# Mutating a minibinder against a DUF1569 protein

A tryptophan on one of its helices marks the binding site of this bacterial DUF1569 domain-containing protein, a surface that also carries prolines, aliphatic side chains and histidines. The binder has 63 residues and three helices.

Target sequence: MPTIFDPAARAGLMTRVGALAPEAPRRWGRMDAPLMLAHLTEALRMATGDLPIAPRGGPLSWPPVRHAIIHWLPFPKGAPTAPELLSRAAVDFDVERRQLAGLLERVAAPAHTFGAHPAFGTLSREDWGVLIYRHMDNHLRQFSA

Starting binder: SEKDEIEAFLEYIQTPEGSREFYEGFYIMDGNFDDIDFDEDFDVEEFTREFIEEFLREFKKHQ

Here is the predicted structure of the unmutated complex.
Amino acid sequence: MPTIFDPAARAGLMTRVGALAPEAPRRWGRMDAPLMLAHLTEALRMATGDLPIAPRGGPLSWPPVRHAIIHWLPFPKGAPTAPELLSRAAVDFDVERRQLAGLLERVAAPAHTFGAHPAFGTLSREDWGVLIYRHMDNHLRQFSA
Amino acid sequence: SEKDEIEAFLEYIQTPEGSREFYEGFYIMDGNFDDIDFDEDFDVEEFTREFIEEFLREFKKHQ
């Protein structure tokens, strides 16, 4: 399973981001490509600690379940998107791409330490690396990228 | 035991409250951190059932 701590995996993700056009058609879901990039940067700001999100607890935080979700199970395609997310103001696509690249390097830095995940709770560094990769990979595939 | 805990988990997420908490976890995992009301048209029970089928399939592979 690829992880963002592999420099080749990060470079691959960023090549795919760089090839993405703002008008790229989506294969599923309701976000357009600029909104998807803003969504990825927000998730990375949570992972860097720039966006503090309180842990909620709940059934995903249980270790066997979170392990299966992070490492074994396909990410669901049919999860609904909040109406508020769909109505967000226009996003500068090139700005979001640059911010995404910087945030990805920050979370991958050897000195970075992760806090708790809001849904999963405390994760190992290995789990964080796989989770971030798979989240980005899933949304890029949403746009055939 | 872990088996008993897995069975309790699977029972909980099939209740109306448990399935909504379960779905909310995936919403948060996807990077959606604002509170929202559930879409009345989204079939949370079907989502949960599909997860259970896939989870049990994968769990058998890793025993």

All structures and binding changes here are computed, and none has been confirmed by measurement. Mutations are always in the binder, and each variant is compared with its parent, the best design so far.

## I13E, F55V and E58Y

Q: Do I13E, F55V and E58Y bring stronger predicted binding than the parent's?

A: No, it weakens greatly, and no reliable pose emerges. In the parent, I13 rests on target P59, F55 on target A68 and L73, and E58 on target W72 and L73. Adding charge at the first contact and shrinking the second may both hurt.

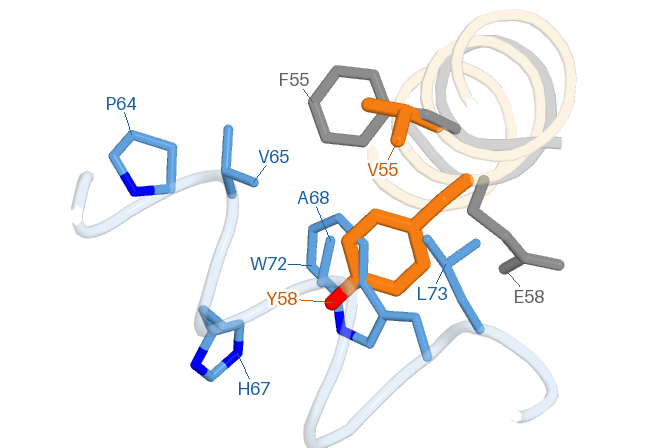
E58Y and F55V overlaid on the parent's pose near target A68, W72 and L73, with old side chains gray, new ones orange and target residues blue. Throughout, dashed lines are the polar contacts of just the one model drawn; the text goes by what most predictions agree on, which may be fewer bonds.

## E5V and G25Y

Q: Which way does predicted binding move with E5V and G25Y?

A: Downward. V5 settles against target W62 and P64, and Y25 reaches target L60, I69 and F120. However, the pose shifts, and binder I13 and E21 leave target P59. A large ring replacing glycine may push the helix out of place.

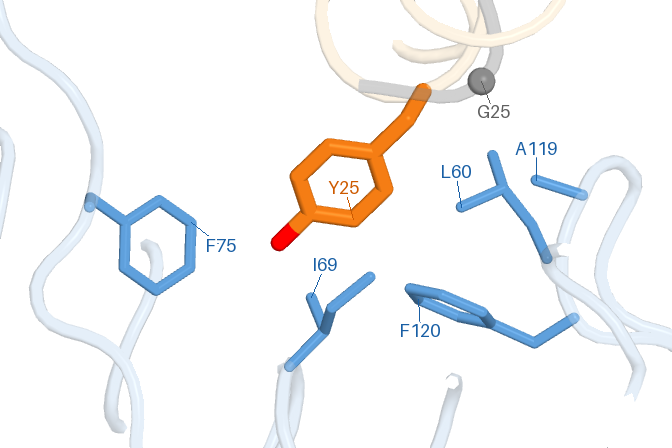
G25Y beside target L60, I69 and F120.

## E58V and H62R

Q: Is the E58V/H62R variant a weaker or stronger partner in the model?

A: Apparently neither, so the parent stays. V58 keeps target W72 and L73, and R62 keeps target W72. That tryptophan's broad ring seems to accept quite different neighbours.

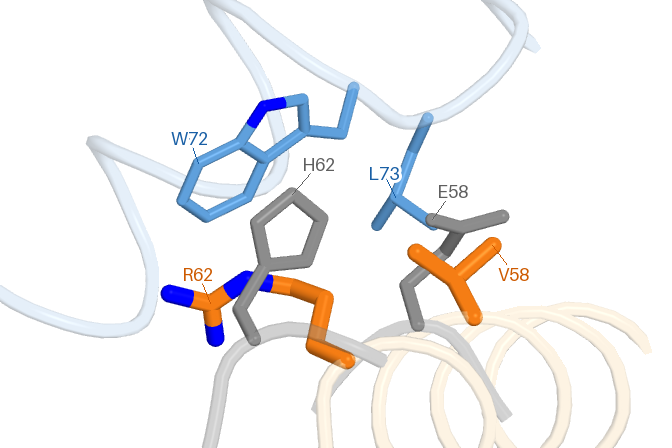
E58V and H62R next to target W72 and L73.

## I13F and F26V

Q: Do I13F and F26V strengthen predicted binding?

A: No, it weakens. F13 meets target P59 as isoleucine did, while V26 keeps target P76 but loses L60 and I69. Valine may be too short for that hydrophobic patch, though I13F could share the cost.

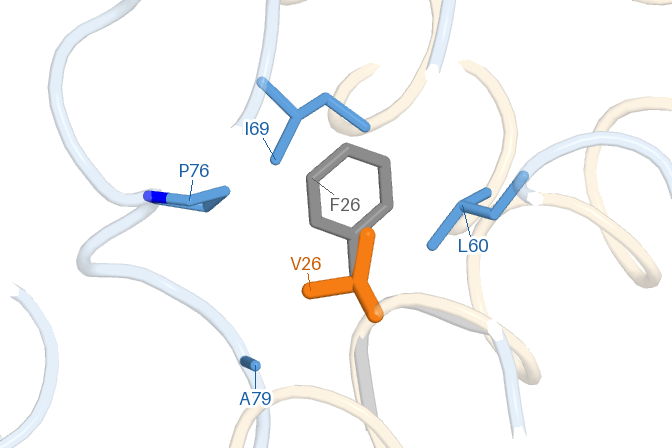
F26V with target L60, I69 and P76.

## E5D, I28M and F42L

Q: Where do E5D, I28M and F42L take computed binding?

A: Nowhere; it stays about level, and the parent is kept. M28 lies against target R56, P118 and A119, just as isoleucine does. Binder positions 5 and 42 have little or no contact before or after, so the interface has little to lose there.

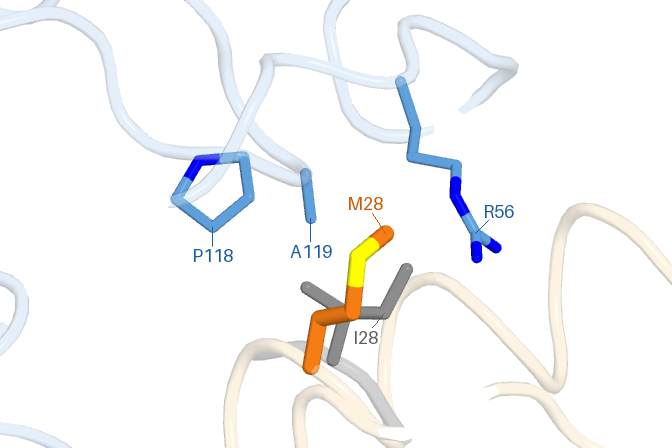
I28M against target R56, P118 and A119.

## F22Y and F26P

Q: Is the F22Y/F26P variant predicted to be a weaker or stronger partner?

A: Much weaker, it appears, with no dependable pose. Both parent phenylalanines contact target L60, with F22 also on target P59 and F26 on target I69 and P76. Proline probably disrupts helix 2, and tyrosine's hydroxyl may suit this nonpolar surface poorly.

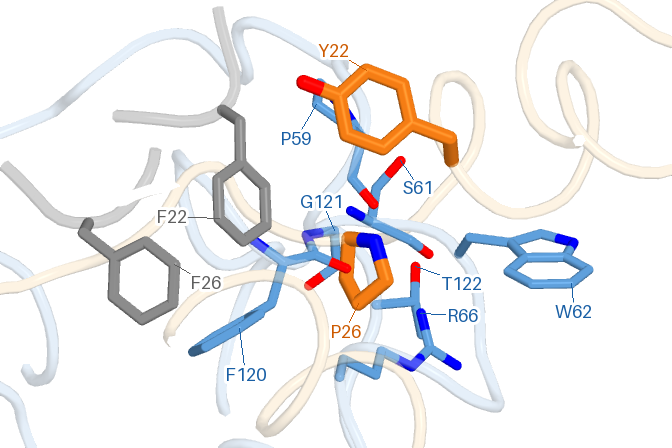
F26P and F22Y overlaid on the parent's pose, with target P59, W62 and F120.

## I6V and I13V

Q: Do I6V and I13V improve on the parent's predicted binding?

A: Yes, stronger binding is expected, and this variant becomes the parent. V6 contacts target P64, where isoleucine had no lasting partner, and V13 keeps target P59. Binder A8 also gains target W62, and binder F55 gains target V65. Smaller side chains may let helix 1 sit closer.

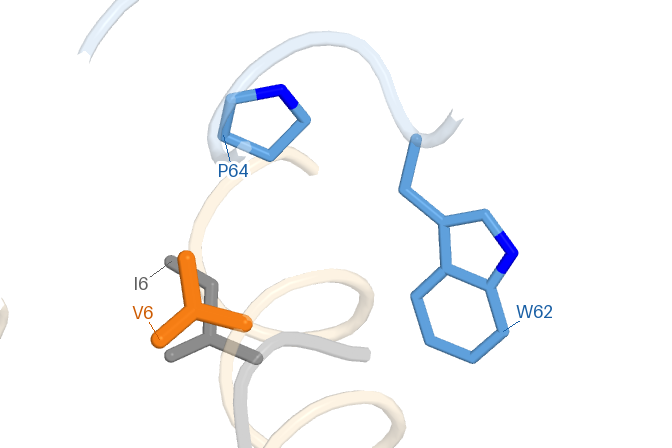
I6V near target W62 and P64.

## G18M and F59Y

Q: In which direction do G18M and F59Y send modelled binding?

A: Downward. M18 turns a glancing contact with target P59 into a full one, and Y59 stays on target W72. Elsewhere, binder A8, F33 and E54 lose target W62, P118 and L73, respectively. Those losses may outweigh the local gain.

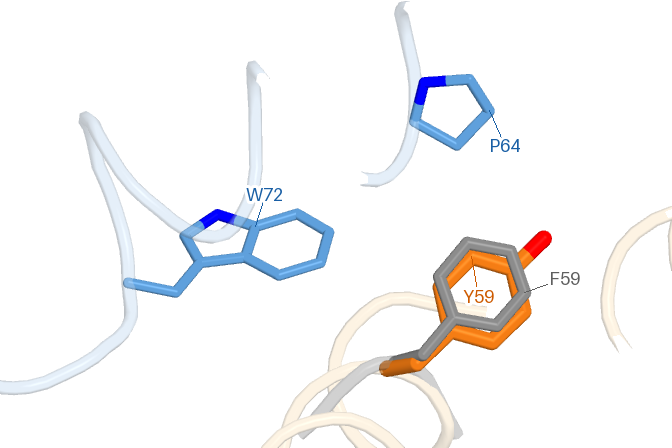
F59Y with target P64 and W72.

## Y12F, F22L and E24K

Q: Does the model make Y12F/F22L/E24K a weaker or stronger partner?

A: Stronger, it appears, and all three mutations carry forward. F12 stays on target P59 without the hydroxyl, L22 only grazes target P59 and L60, and K24 brushes target R56. The contacts do not explain the gain, especially with lysine approaching another positive charge.

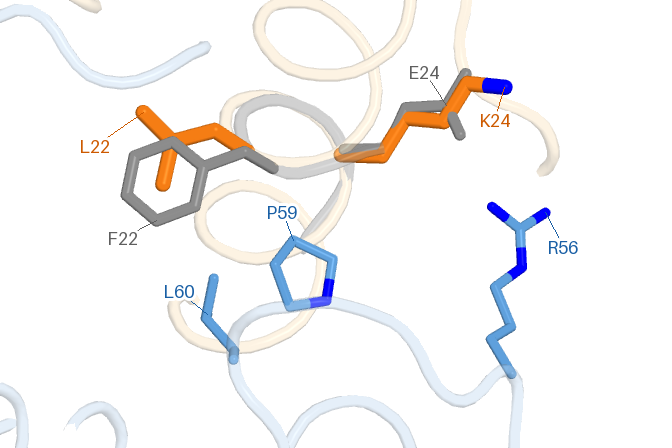
F22L and E24K near target R56, P59 and L60.

## A8E and E58Y

Q: Is binding expected to strengthen with A8E and E58Y?

A: No, it weakens. E8 presses on target W62, Y58 adds target A68 to its W72 and L73 contacts, and binder E21 forms a salt bridge with target R56. These gains leave the decline unexplained, though holding a carboxylate against tryptophan could be costly.

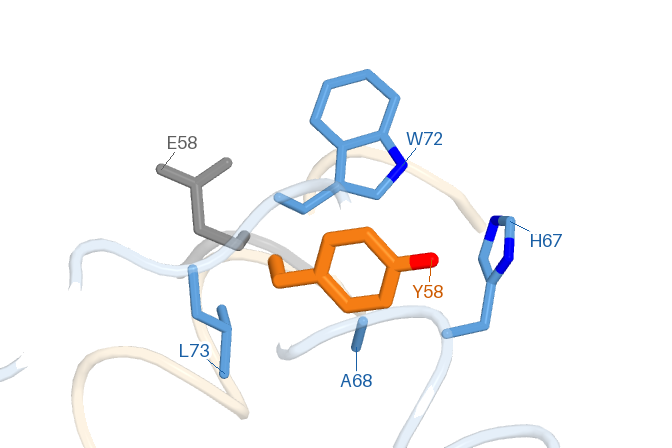
E58Y beside target A68, W72 and L73.

## E5L and F26L

Q: Which way do E5L and F26L shift predicted binding?

A: Upward, making this the new parent. L5 lies against target W62 and P64, a nonpolar patch that glutamate only skimmed. L26 loses target P76 and just brushes L60 and I69, but binder M29 now reaches target I69. Binder E21 forms a salt bridge with target R56, and binder K24 rests against that arginine. Better hydrophobic cover may help, though neither mutation is tested alone.

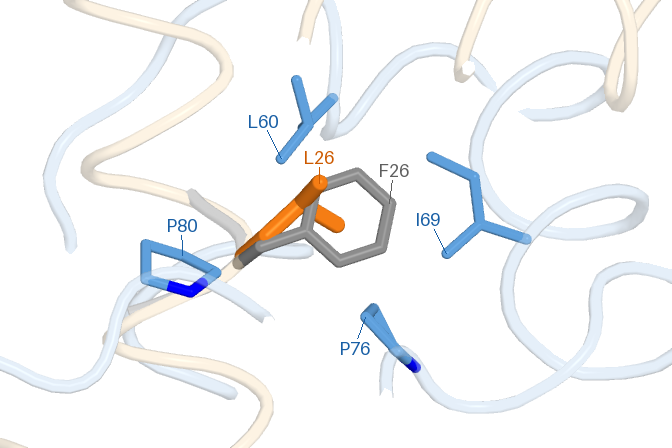
F26L with target L60, I69 and P76.

## F33M and F55W

Q: Is F33M/F55W a weaker or stronger partner by prediction?

A: Far weaker, it appears. F33 spans target E42, A43, M46, L51 and I53, whereas methionine keeps only M46 and I53. W55 gains a hydrogen bond to the backbone of target P74 but leaves target V65 and A68. Each phenylalanine probably fits its site better than its replacement.

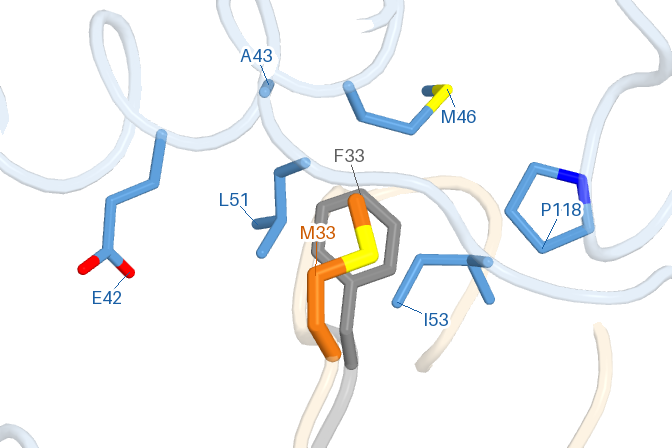
F33M among target E42, A43, M46, L51 and I53.

## L22A and Y23R

Q: Do L22A and Y23R yield stronger computed binding?

A: No, it falls steeply, and the model finds no convincing pose. The parent's Y23 lies on target P80, a ring-against-proline contact that arginine may not replace. L22 only grazes target L60, but its bulk could support the binder's fold.

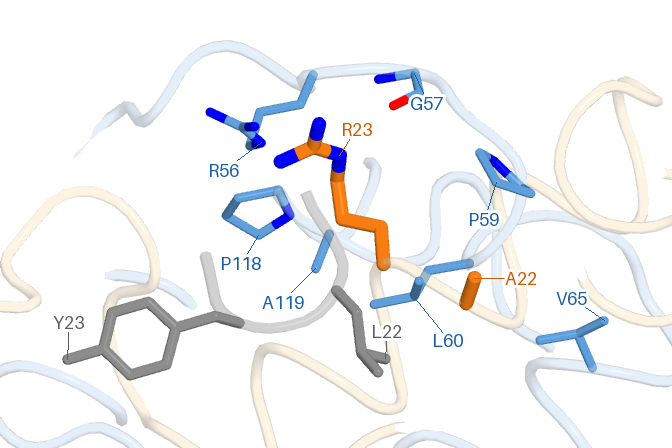
Y23R and L22A overlaid on the parent's pose, with target R56, P59 and L60.

## E54D and H62N

Q: Where does predicted binding go with E54D and H62N?

A: It stays about flat, so neither is adopted. The shorter D54 loosens its contact with target P74, while N62 still meets target W72. These polar positions on helix 3 seem forgiving.

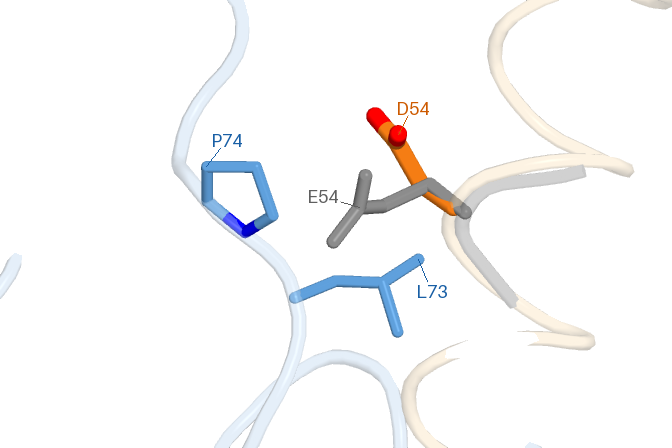
E54D near target L73 and P74.

## L5A, L22R and F33W

Q: Is the L5A/L22R/F33W variant expected to be a weaker or stronger partner?

A: Much weaker, with no trustworthy pose. Alanine shortens the side chain covering target W62 and P64, arginine brings charge near target L60, and tryptophan may overfill the pocket around target M46. Any of these could be responsible.

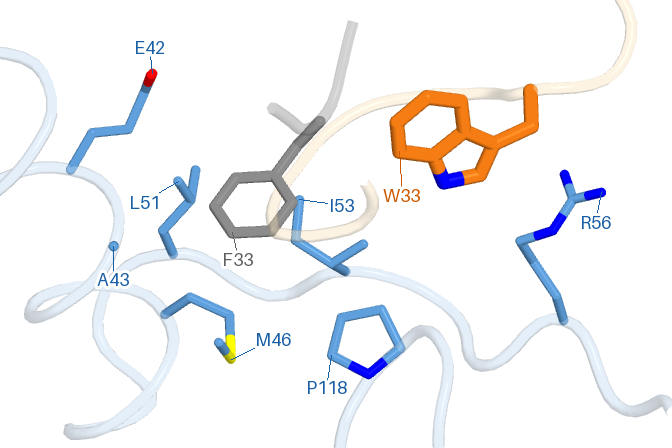
F33W overlaid on the parent's pose, near target M46, L51 and I53.

## L26F and M29A

Q: Do L26F and M29A raise predicted binding above the parent's?

A: No, it drops. F26 regains target L60, I69 and P76, but A29 keeps only target F120, losing I69 and F75. The restored ring apparently cannot make up for methionine's reach, and may itself be less favorable than leucine.

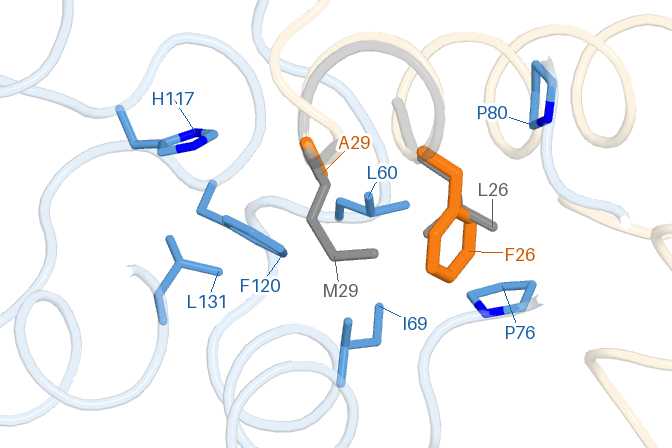
M29A and L26F with target L60, I69, P76 and F120.

## L22Q, M29F and E58D

Q: Which direction does modelled binding take with L22Q, M29F and E58D?

A: Sharply downward, and the pose becomes uncertain. A rigid ring may not fit where flexible M29 sits among target I69, F75 and F120. Glutamine also adds polarity near target L60, and aspartate has less reach toward target W72, so the cause remains open.

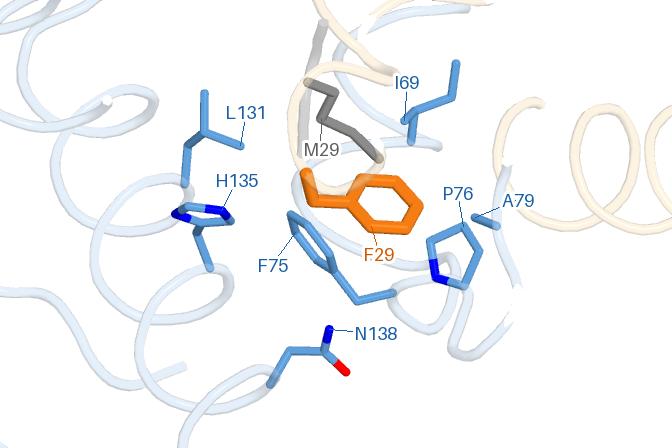
M29F overlaid on the parent's pose, near target I69, F75 and L131.

## E2F and G25M

Q: Is E2F/G25M a weaker or stronger partner, as computed?

A: Far weaker, it appears. F2 keeps glutamate's contact with target P64. M25 presses into target R56, L60 and A119, while binder K24 loses that arginine. As with G25Y, added bulk may crowd a close approach between the proteins.

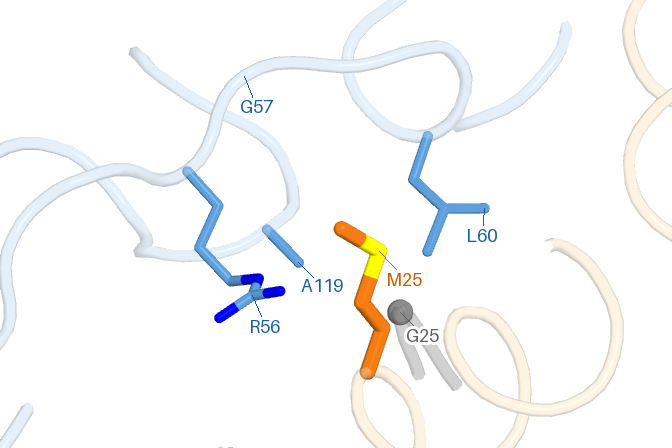
G25M beside target R56, L60 and A119.

## F9R and I28M

Q: Do F9R and I28M produce stronger predicted binding?

A: No, it weakens greatly, and the binder adopts a different pose. R9 hydrogen-bonds to the backbone of target P59 but loses target L60. M28 moves from target R56, P118 and A119 to a patch including M46, W128 and L131. Since I28M was tolerated earlier, placing charge at hydrophobic position 9 is the likelier cause.

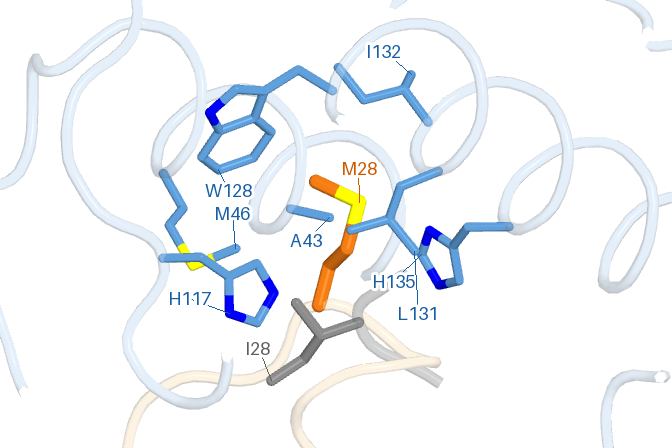
I28M with the old binder overlaid on the new pose, near target M46, W128 and L131.

## What this target wants from a binder

The best design is the E5L/F26L variant, which also carries I6V, I13V, Y12F, F22L and E24K. It has a confidently modelled interface and is predicted to bind far better than the starting binder.

Final binder: SEKDLVEAFLEFVQTPEGSRELYKGLYIMDGNFDDIDFDEDFDVEEFTREFIEEFLREFKKHQ

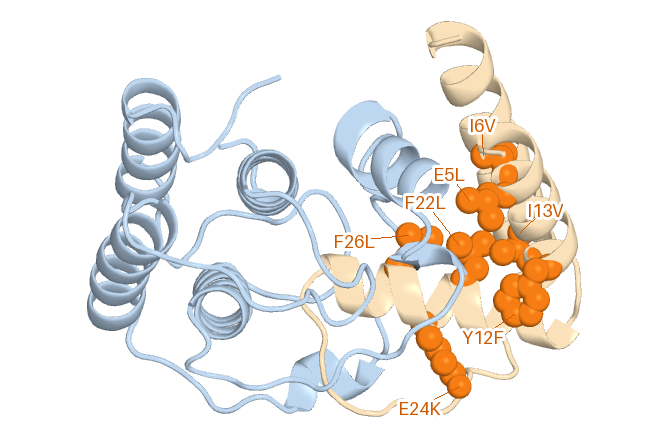
The final complex, with the target pale blue, the binder pale orange and side chains that differ from the start as orange spheres.

The predictions favor broad hydrophobic cover, although mutations came in groups, so each position's role is inferred. On binder helix 1, nonpolar L5, V6, F9 and F12 cover the target's stretch from P59 to V65. On helix 2, the favored set is leucine at 22 and 26, aromatic Y23 against target P80, and flexible M29 among target I69, F75 and F120. Binder F33 fills the pocket around target M46, and binder F51 and F55 flank target L73.

Polar contacts come from binder D30, which hydrogen-bonds to target H39, H135 and H139, and binder E21, which pairs with target R56. Neither was varied. Binder positions 54 and 62 tolerate other polar residues.

The predictions argue against bulk at binder G25, proline within helix 2, resizing M29 or F33, and charge at binder positions 9, 13 or 22. They also warn against chasing extra contacts, since several variants gain some and are still expected to bind more weakly.